An aspartate on a loop of the target, two places before a tyrosine, offers a binder both a negative charge and a pair of hydrogen bond acceptors. The target is an IrrE N-terminal-like domain-containing protein from Burkholderiaceae, and the binder is an antibody Fv. Structures and binding changes alike are computed for each variant, not measured.

Target: MAEGKAVRPRRIRVLGKRYDISYVTEDQLPDAYGLCHRGEQRIEIRDGLPAGEEADTVLHEILHAILHGMGVQLSEAVEEKFVLATASGLISVLQDNPKFSKWLIKPRG

Starting binder: VH: EVQLVESGGGLVQPGGSLRLSCAASGFDIIIGFMHWVRQAPGKGLEWVASINGYYGRTSYADSVKGRFTISADTSKNTAYLQMNSLRAEDTAVYYCARSSILRSDGSPYYAFMYYWGQGTLVTVSS VL: DIQMTQSPSSLSASVGDRVTITCRASQSIRDLFAWYQQKPGKAPKLLIYSATNLQSGVPSRFSGSRSGTDFTLTISSLQPEDFATYYCQQNTVKKTFGQGTKVEIK

Here is the predicted structure of the unmutated complex.
């Protein structure tokens, strides 16, 4: 059960703003796997998810934070569909292409 | 605009079966949770079942567990409640509901039941 | 299962009255709690989510509060359209509702 060194993020910076990330029980978040509280700059993730679902869910909520920080206003249905597809699609691309992923995150001058 | 429309209610004898449908429009049911809530005539609200549209995970009230099955067909944007071994106490108006709301800042919030259908009546009687 | 004890079962009030309805949860549920309004022949309408947050489009005369496992819905000045049945709900995975409070015209 001792996995590798990957530590689940507990805080991230999104467009210059800090978001705290907490991992909560299913009875603390019964109607969702994740929730982005944009006005409070905090994200909740249901604990105990399979690792792939957890990563997808974390990125899903970060995408809500990004849209908020960029001032994008979408209807609920459009935003959720976009975020669901984009989170799942990005995870697939980044995990299947580790050289691209490393290249993408390198700083540039 | 979000709409939920239930159908499939009717009269059925004890021990019988019935399938309810909840056709959704204005959002994709693959996103978030769908619920069934029932209300017996003159009585209060009782939650029945919930399903997550993407992962398909379900939960049930103890009163219906083993007899009812909630499902979703995302290609038809429709949730279902298959009711088997029906009893007189299952007589109720059955509502479908969605656990997503719009917060004051316009963001979705996946909790509670903001969107409700009009309900469909199920009567279990000999 | 978590039981929600709602009181009173019914009350009579006049337009302009302050109305208070309470629910007690049988164990801690934090703010996983909502109030709904239901009129005859209609689906429930969400009023208060997360114990204290007024849902968009709900008049400001409605408010919710929480003290431990005790939750209160207050209507500060009752209006004719507020005569309805009110339900509390705890919103853990296995959700339960209170039995309802019917608010009637005196």
């Amino acid at each position: 059960m001792a996995e590798g060194k990957a530590v689940r993020p507990r805080r991230i910076r999104v467009l210059g703003k800090r978001y705290d990330i907490s991992y909560v029980t299913e009875d603390q978040l019964p109607d969702a796997y994740g929730l982005c509280h944009r006005g409070e700059q905090r994200i909740e993730i249901r604990d105990g998810l399979p690792a792939g679902e957890e990563a997808d869910t974390v990125l899903h909520e970060i995408l809500h934070a990004i849209l908020h920080g960029m001032g994008v206003q979408l209807s609920e249905a459009v935003e959720e569909k976009f975020v669901l597809a984009t989170a799942s699609g990005l995870i697939s691309v980044l995990q299947d292409n580790p050289k691209f992923s490393k290249w993408l995150i390198k700083p540039r001058g | 605009e979000v709409q939920l429309v239930e159908s499939g209610g009717g009269l059925v004898q004890p021990g019988g079966s019935l399938r309810l449908s909840c056709a959704a429009s204005g959002f994709d049911i693959i996103i978030g949770f769908m619920h069934w809530v029932r209300q017996a005539p003159g009585k209060g609200l009782e939650w029945v079942a919930s399903i997550n549209g993407y992962y398909g995970r379900t939960s049930y009230a103890d009163s219906v567990k083993g007899r009812f099955t909630i499902s979703a067909d995302t290609s038809k944007n429709t949730a279902y409640l298959q009711m088997n071994s029906l009893r007189a106490e299952d007589t109720a108006v059955y509502y479908c509901a969605r656990s997503s709301i719009l917060r004051s800042d316009g963001s979705p919030y996946y909790a509670f039941m903001y969107y409700w259908g009009q309900g469909t009546l199920v009567t279990v009687s000999s | 299962d978590i039981q929600m004890t709602q009181s009173p079962s019914s009350l009579s009030a006049s337009v302009g009255d302050r109305v208070t309805i309470t629910c007690r949860a049988s164990q801690s549920i934090r703010d996983l709690f909502a109030w709904y309004q239901q009129k005859p022949g209609k689906a429930p309408k969400l009023l208060i989510y997360s114990a204290t947050n007024l849902q968009s489009g709900v008049p400001s005369r409605f408010s919710g509060s929480r003290s431990g496992t005790d939750f209160t819905l207050t209507i500060s000045s009752l209006q004719p359209e507020d005569f309805a049945t009110y339900y509390c709900q705890q919103n853990t995975v296995k959700k339960t509702f209170g039995q309802g409070t019917k608010v009637e015209i005196k």

Numbering runs sequentially along each chain, without an antibody scheme. Binder residues carry VH or VL, and all others, such as that D31 and Y33, are the target's. Each mutant is made from the best design so far, called the parent.

## Mutant 1

The changes are VH F33Q + VH R103L + VL V93Y. In the parent, VH F33 rests against target D31 and Y33, VH R103 lies near the like-charged R38, and VL V93 touches E26 and P30 and hydrogen bonds to D27 through its backbone.

Prediction places this mutant far below the parent. No reliable pose emerges, so any benefit from removing the charge clash is hidden.

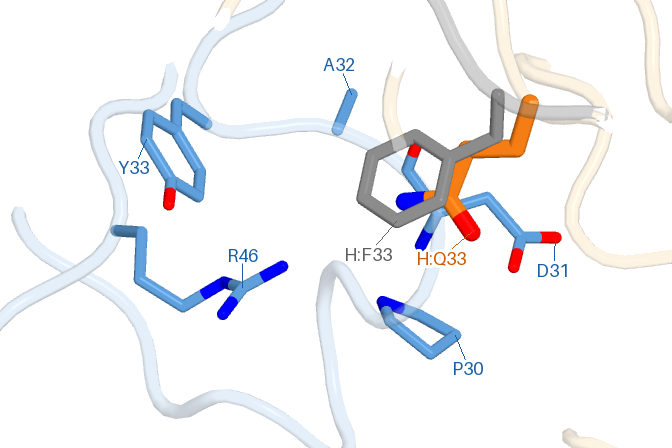
VH F33Q beside target D31 and Y33, with the old side chain gray, the new one orange and target residues blue. Throughout, dashed lines are the polar contacts of just the one model drawn; only those that persist from model to model count as bonds in the text.

## Mutant 2

In VH N52Y + VH Y55N + VH F112L, the first two old residues lie against target Y33, with VH Y55 also reaching E53. VH F112 makes a backbone hydrogen bond to D31.

The short version: likely much worse binding. The complex is unresolved, but exchanging small and large side chains around Y33 may spoil the fit.

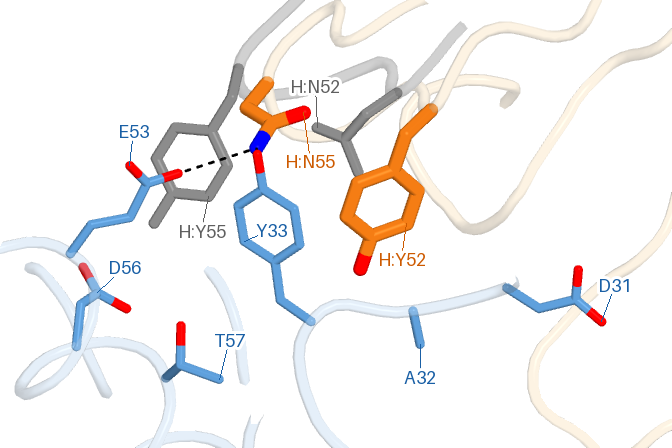
VH Y55N and VH N52Y near target Y33, E53 and D56.

## Mutant 3

Next comes VH I101E + VH G106A + VL T92V. VH I101 grazes target E76, VH G106 grazes R38, and VL T92 sits against D27.

This variant is predicted to lose much affinity and has no dependable placement. An added glutamate may be unwelcome near this acidic surface.

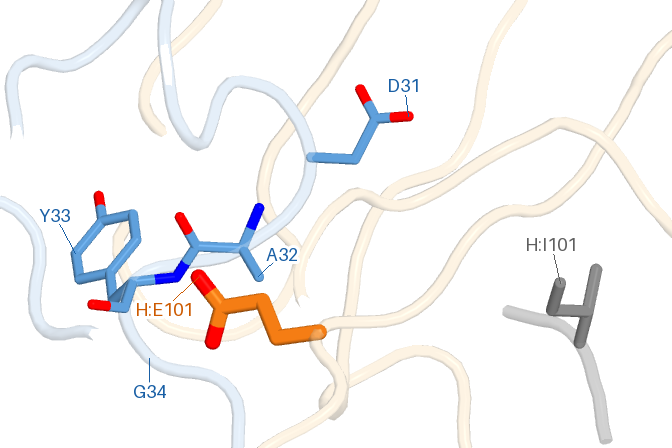
VH I101E, overlaid on the parent's pose, near target D31, A32 and Y33.

## Mutant 4

VH F33I + VH S99T + VL R30N alters the ring against target D31 and Y33, a serine touching D31, and an arginine brushing Q28.

In the model, these changes hurt binding badly, leaving the pose uncertain. Two β-branched side chains may fit poorly around D31.

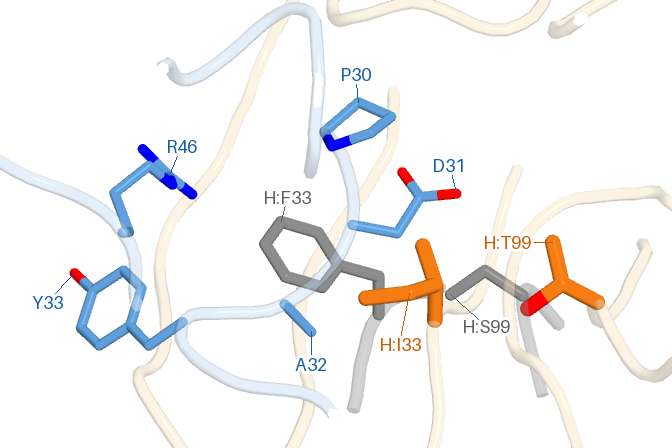
VH F33I and VH S99T near target D31 and Y33.

## Mutant 5

The changes are VH G26V + VH F33N + VH R57S. VH G26 has no lasting contact, while VH F33 meets target D31 and Y33. VH R57 lies along Y33, hydrogen bonds to it and forms a salt bridge with E53.

The mutant's predicted binding greatly underperforms the parent's. No clear complex results, plausibly because two partners of Y33 shrink at once.

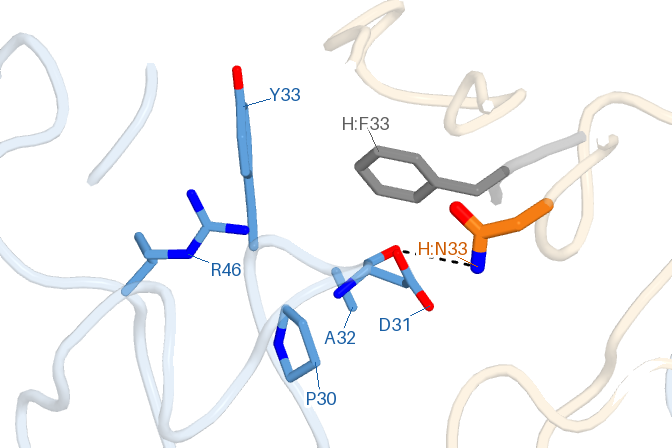
VH F33N beside target D31 and Y33.

## Mutant 6

VH F33K + VH Y110R + VL N91F replaces three neighbors of target D31. VH F33 leans on it and Y33, VH Y110 skims it and E80, and VL N91 hydrogen bonds to it.

The combination is expected to lower affinity sharply, with no settled pose. Added positive charge apparently cannot make up for the lost ring and hydrogen bond.

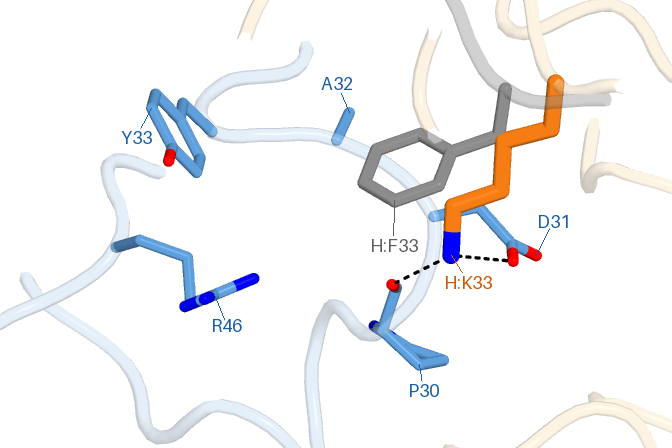
VH F33K beside target D31, Y33 and R46.

## Mutant 7

In VH F33L + VH R98D + VH R103A, VH F33 gives up its ring against target D31 and Y33. VH R98 has no regular partner, and VH R103 is near R38.

The calculation ranks this mutant far below the parent and cannot place it firmly. Leucine is hydrophobic but lacks a flat face, and the charge reversal could also disturb the binder's loop.

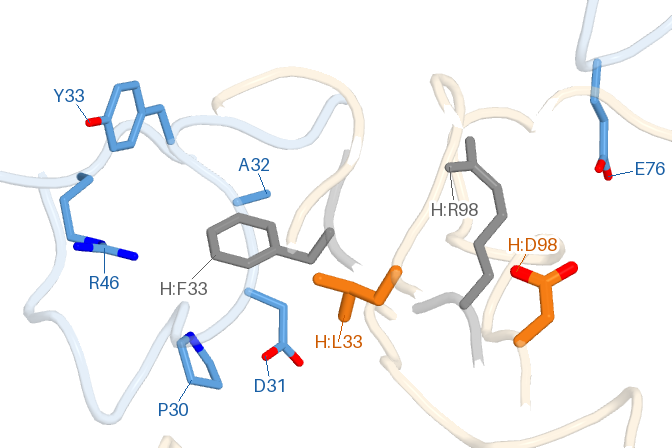
VH F33L and VH R98D with target D31, Y33 and E76.

## Mutant 8

The changes are VH D28W + VH F33E + VH S107R. VH D28 forms a salt bridge with target K81, VH F33 contacts D31 and Y33, and VH S107 has no consistent contact.

In short, binding is likely much worse, and the pose is undetermined. Losing an ion pair and putting an acid beside D31 are both plausible costs.

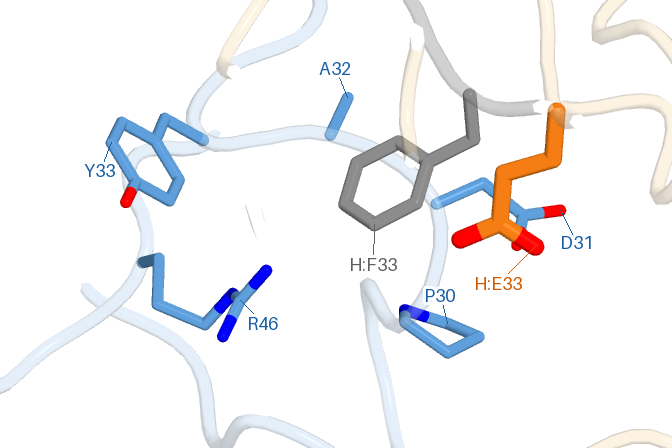
VH F33E beside target D31 and Y33.

## Mutant 9

VH D28E + VH I31L + VH F33W acts on the salt bridge to target K81, an isoleucine against E80 and K81, and the ring against D31 and Y33.

This variant gains predicted affinity and becomes the parent. VH E28 keeps the salt bridge, and VH L31 adds L84 to its contacts. VH W33 retains the packing, reaches R46 and hydrogen bonds to the backbone of D31, while VH R57 now touches P50.

The three changes share the credit. Still, all six nonaromatic replacements at VH 33 came in much weaker mutants, suggesting that this position needs a ring. Tryptophan supplies a broader one with a hydrogen bond donor.

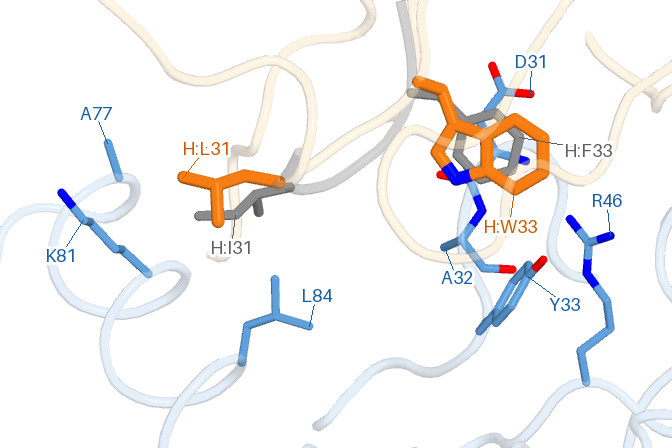
VH F33W and VH I31L with target D31, Y33, R46, K81 and L84.

## Mutant 10

VH S107T + VH Y110R + VL F33V changes three residues with no persistent target contact in the new parent.

As modelled, the set hurts binding. VH R110 gains a salt bridge with target E76, and the other two remain out of contact. The contacts do not explain the loss.

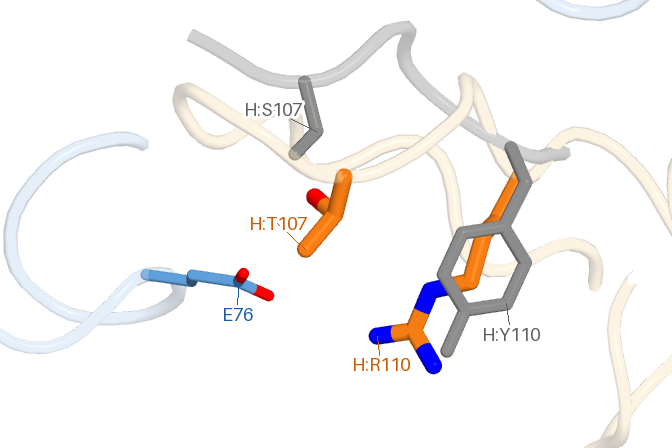
VH Y110R and VH S107T with target E76.

## Mutant 11

The changes are VH L31M + VH Y55I + VH L102Y. VH L31 nestles against target E80, K81 and L84. VH Y55 touches Y33 and E53 and hydrogen bonds to D56, while VH L102 makes a backbone hydrogen bond to E76.

Computed binding falls far short of the parent's, with no trustworthy pose. As in mutant 2, losing the VH Y55 ring beside Y33 is one suspect.

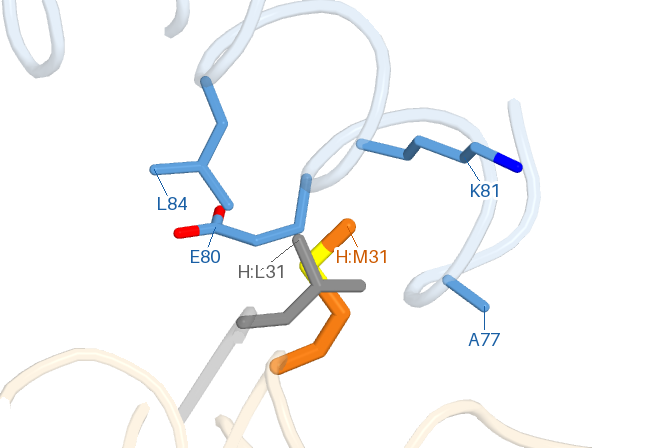
VH L31M near target E80, K81 and L84.

## Mutant 12

VH E28W + VH L31R + VH L102N replaces the acid paired with target K81, the leucine against E80, K81 and L84, and the residue whose backbone bonds to E76.

These changes are expected to lower affinity greatly, and the complex is unresolved. K81 loses its counter-charge, as in mutant 8, and may also repel the new arginine.

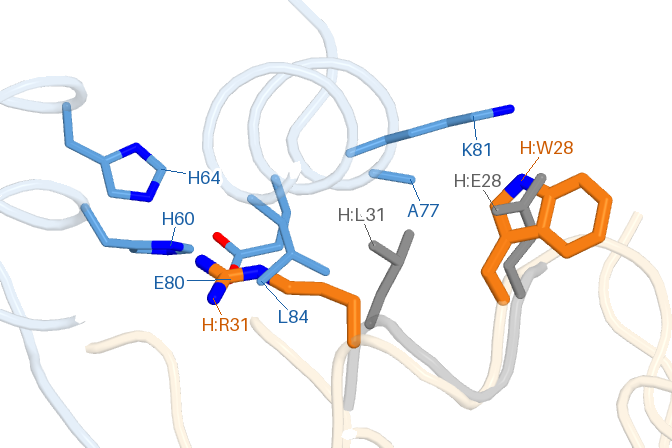
VH L31R and VH E28W, overlaid on the parent's pose, near target E80, K81 and L84.

## Mutant 13

In VH Y54W + VH D105T + VH G106D, VH Y54 rests on target L84 and hydrogen bonds to S88. VH D105 pairs with R38, and VH G106 brushes R38 and G39.

Prediction places this mutant about level with the parent, which is retained. VH W54 still covers L84, VH T105 merely grazes R38 and H68, and VH D106 keeps the glycine's faint contacts. The S88 hydrogen bond and R38 salt bridge both disappear, so neither seems essential.

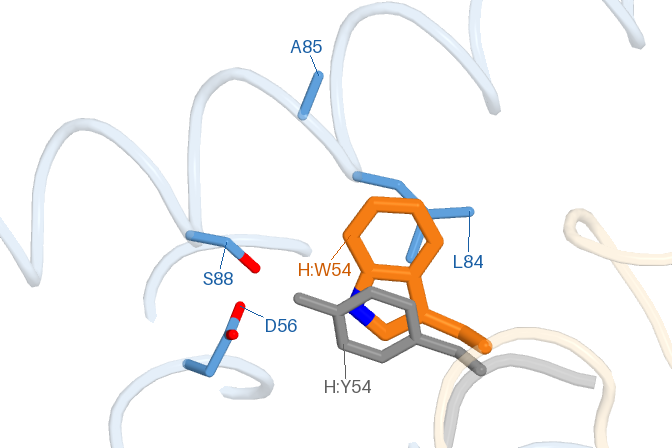
VH Y54W near target L84 and S88.

## Mutant 14

The changes are VH R103H + VH A111R + VL V93E. In this parent, VH R103 touches target H64 and pairs with E80, and VH A111 skims P30 and D31. VL V93 touches E26 and bonds to D27 through its backbone.

The brief verdict: likely far worse binding, without a credible pose. Arginine may crowd the alanine's space, and glutamate may be repelled by E26 and D27.

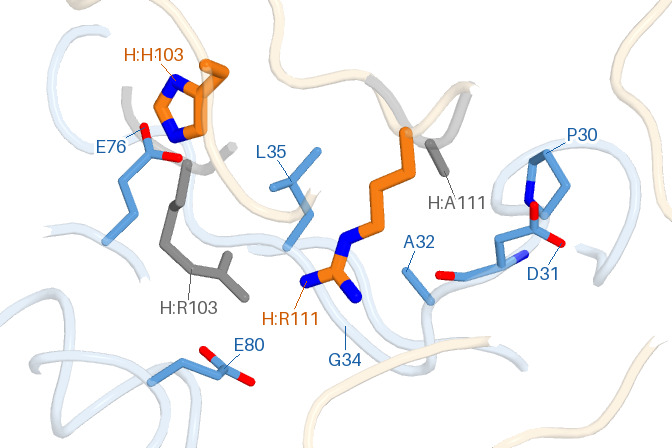
VH R103H and VH A111R, overlaid on the parent's pose, with target P30, D31 and E80.

## Mutant 15

VH N52D + VH Y110R alters an asparagine against target Y33 and a tyrosine with no stable contact.

The variant is predicted to gain affinity and becomes the parent. VH D52 adds a hydrogen bond to Y33, and VH R110 forms a salt bridge with E44. These gains probably outweigh the lost contacts of VH Y55 with D56 and VH R57 with P50.

VH Y110R also appears in the weaker mutants 6 and 10, pairing with E76 in the latter, so its value may depend on the accompanying changes.

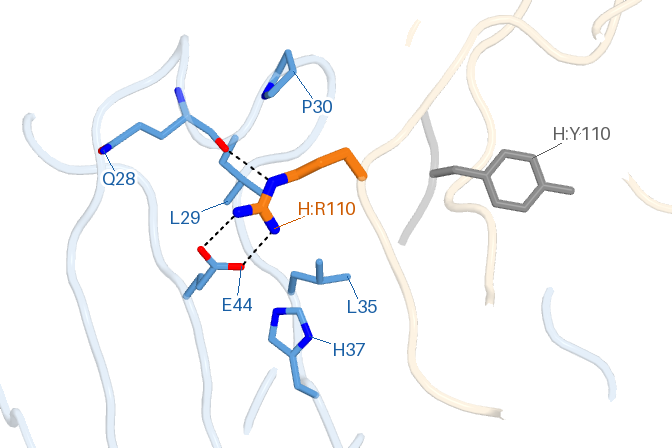
VH Y110R near target Q28, L29 and E44.

## Mutant 16

The changes are VH Y54H + VH R103Y + VH D105N. VH Y54 contacts target L84 and S88, VH R103 is again near the like-charged R38, and VH D105 now lacks a steady partner.

By computation, the set helps binding, and it is carried forward. VH H54 stays on L84 without the S88 hydrogen bond, VH Y103 settles against E76, and VH N105 remains free. Trading repulsion for packing may help, although mutants 1, 7 and 14 also remove that arginine and fare badly amid other changes.

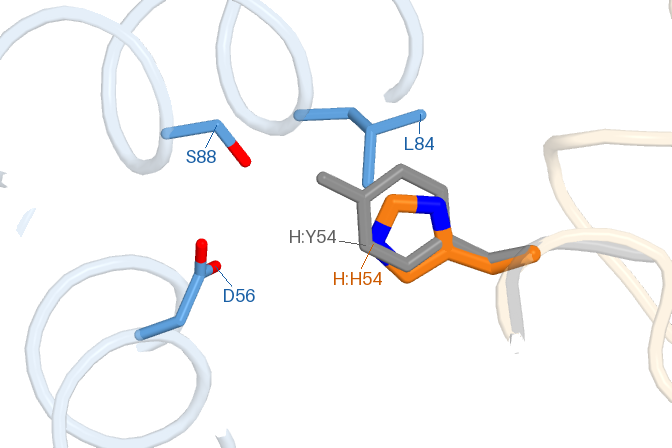
VH Y54H near target L84 and S88.

## Mutant 17

In VH S99G + VH Y103F + VL K95A, VH S99 hydrogen bonds to target D31, VH Y103 lies against E76, and VL K95 forms a salt bridge with D31.

The mutant's predicted binding greatly underperforms the parent's, and the pose shifts. VH G99 and VL A95 make no lasting contact, VH H35 loses its hydrogen bond to D31, and VH I101 and VH P108 leave L35. VH F103 now meets Y33, T57, H60 and L84, VH L102 engages Y33, and VH Y55 bonds to D56. These new contacts apparently cannot replace three polar partners of D31.

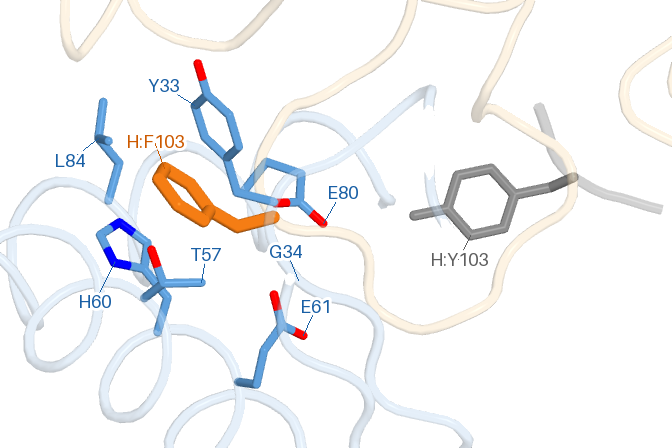
VH Y103F near target Y33, T57, H60 and L84, with the parent overlaid on the new pose.

## What the target wants

The best design is mutant 16, predicted to bind far better than the start, with a confidently modelled interface. It carries VH D28E + I31L + F33W + N52D + Y54H + R103Y + D105N + Y110R, with VL unchanged.

Final binder: VH: EVQLVESGGGLVQPGGSLRLSCAASGFEIILGWMHWVRQAPGKGLEWVASIDGHYGRTSYADSVKGRFTISADTSKNTAYLQMNSLRAEDTAVYYCARSSILYSNGSPYRAFMYYWGQGTLVTVSS VL: DIQMTQSPSSLSASVGDRVTITCRASQSIRDLFAWYQQKPGKAPKLLIYSATNLQSGVPSRFSGSRSGTDFTLTISSLQPEDFATYYCQQNTVKKTFGQGTKVEIK

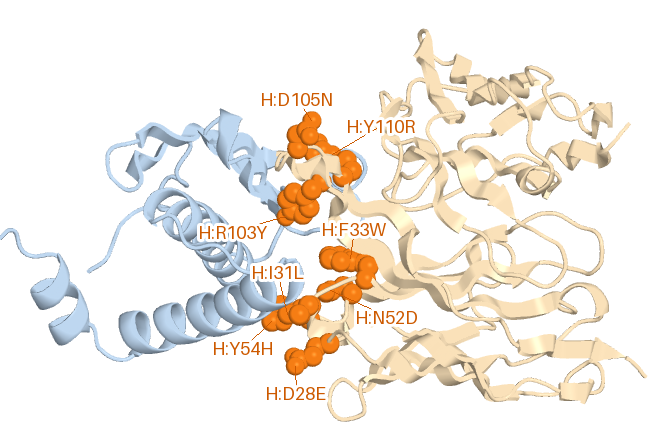
The final complex, target pale blue and binder pale orange, with side chains that differ from the start as orange spheres.

Because changes came in groups, each preference is an inference. The predictions favor surrounding target D31 with hydrogen bond donors and positive charge, from VH H35, VH S99 and VL K95. They favor an aromatic ring at VH 33 against D31 and Y33, with VH D52 and VH R57 hydrogen bonding to Y33 and VH Y55 packed beside it.

Along the target's helix, they favor an acid at VH 28 for K81, leucine at VH 31, a ring at VH 54 over L84, and tyrosine at VH 103 against E76. Arginine at VH 110 suits the site when it reaches E44.

They disfavor nonaromatic residues at VH 33 or VH 55, tryptophan at VH 28, new acids near the target's acidic loop, and stripping D31 of its polar partners.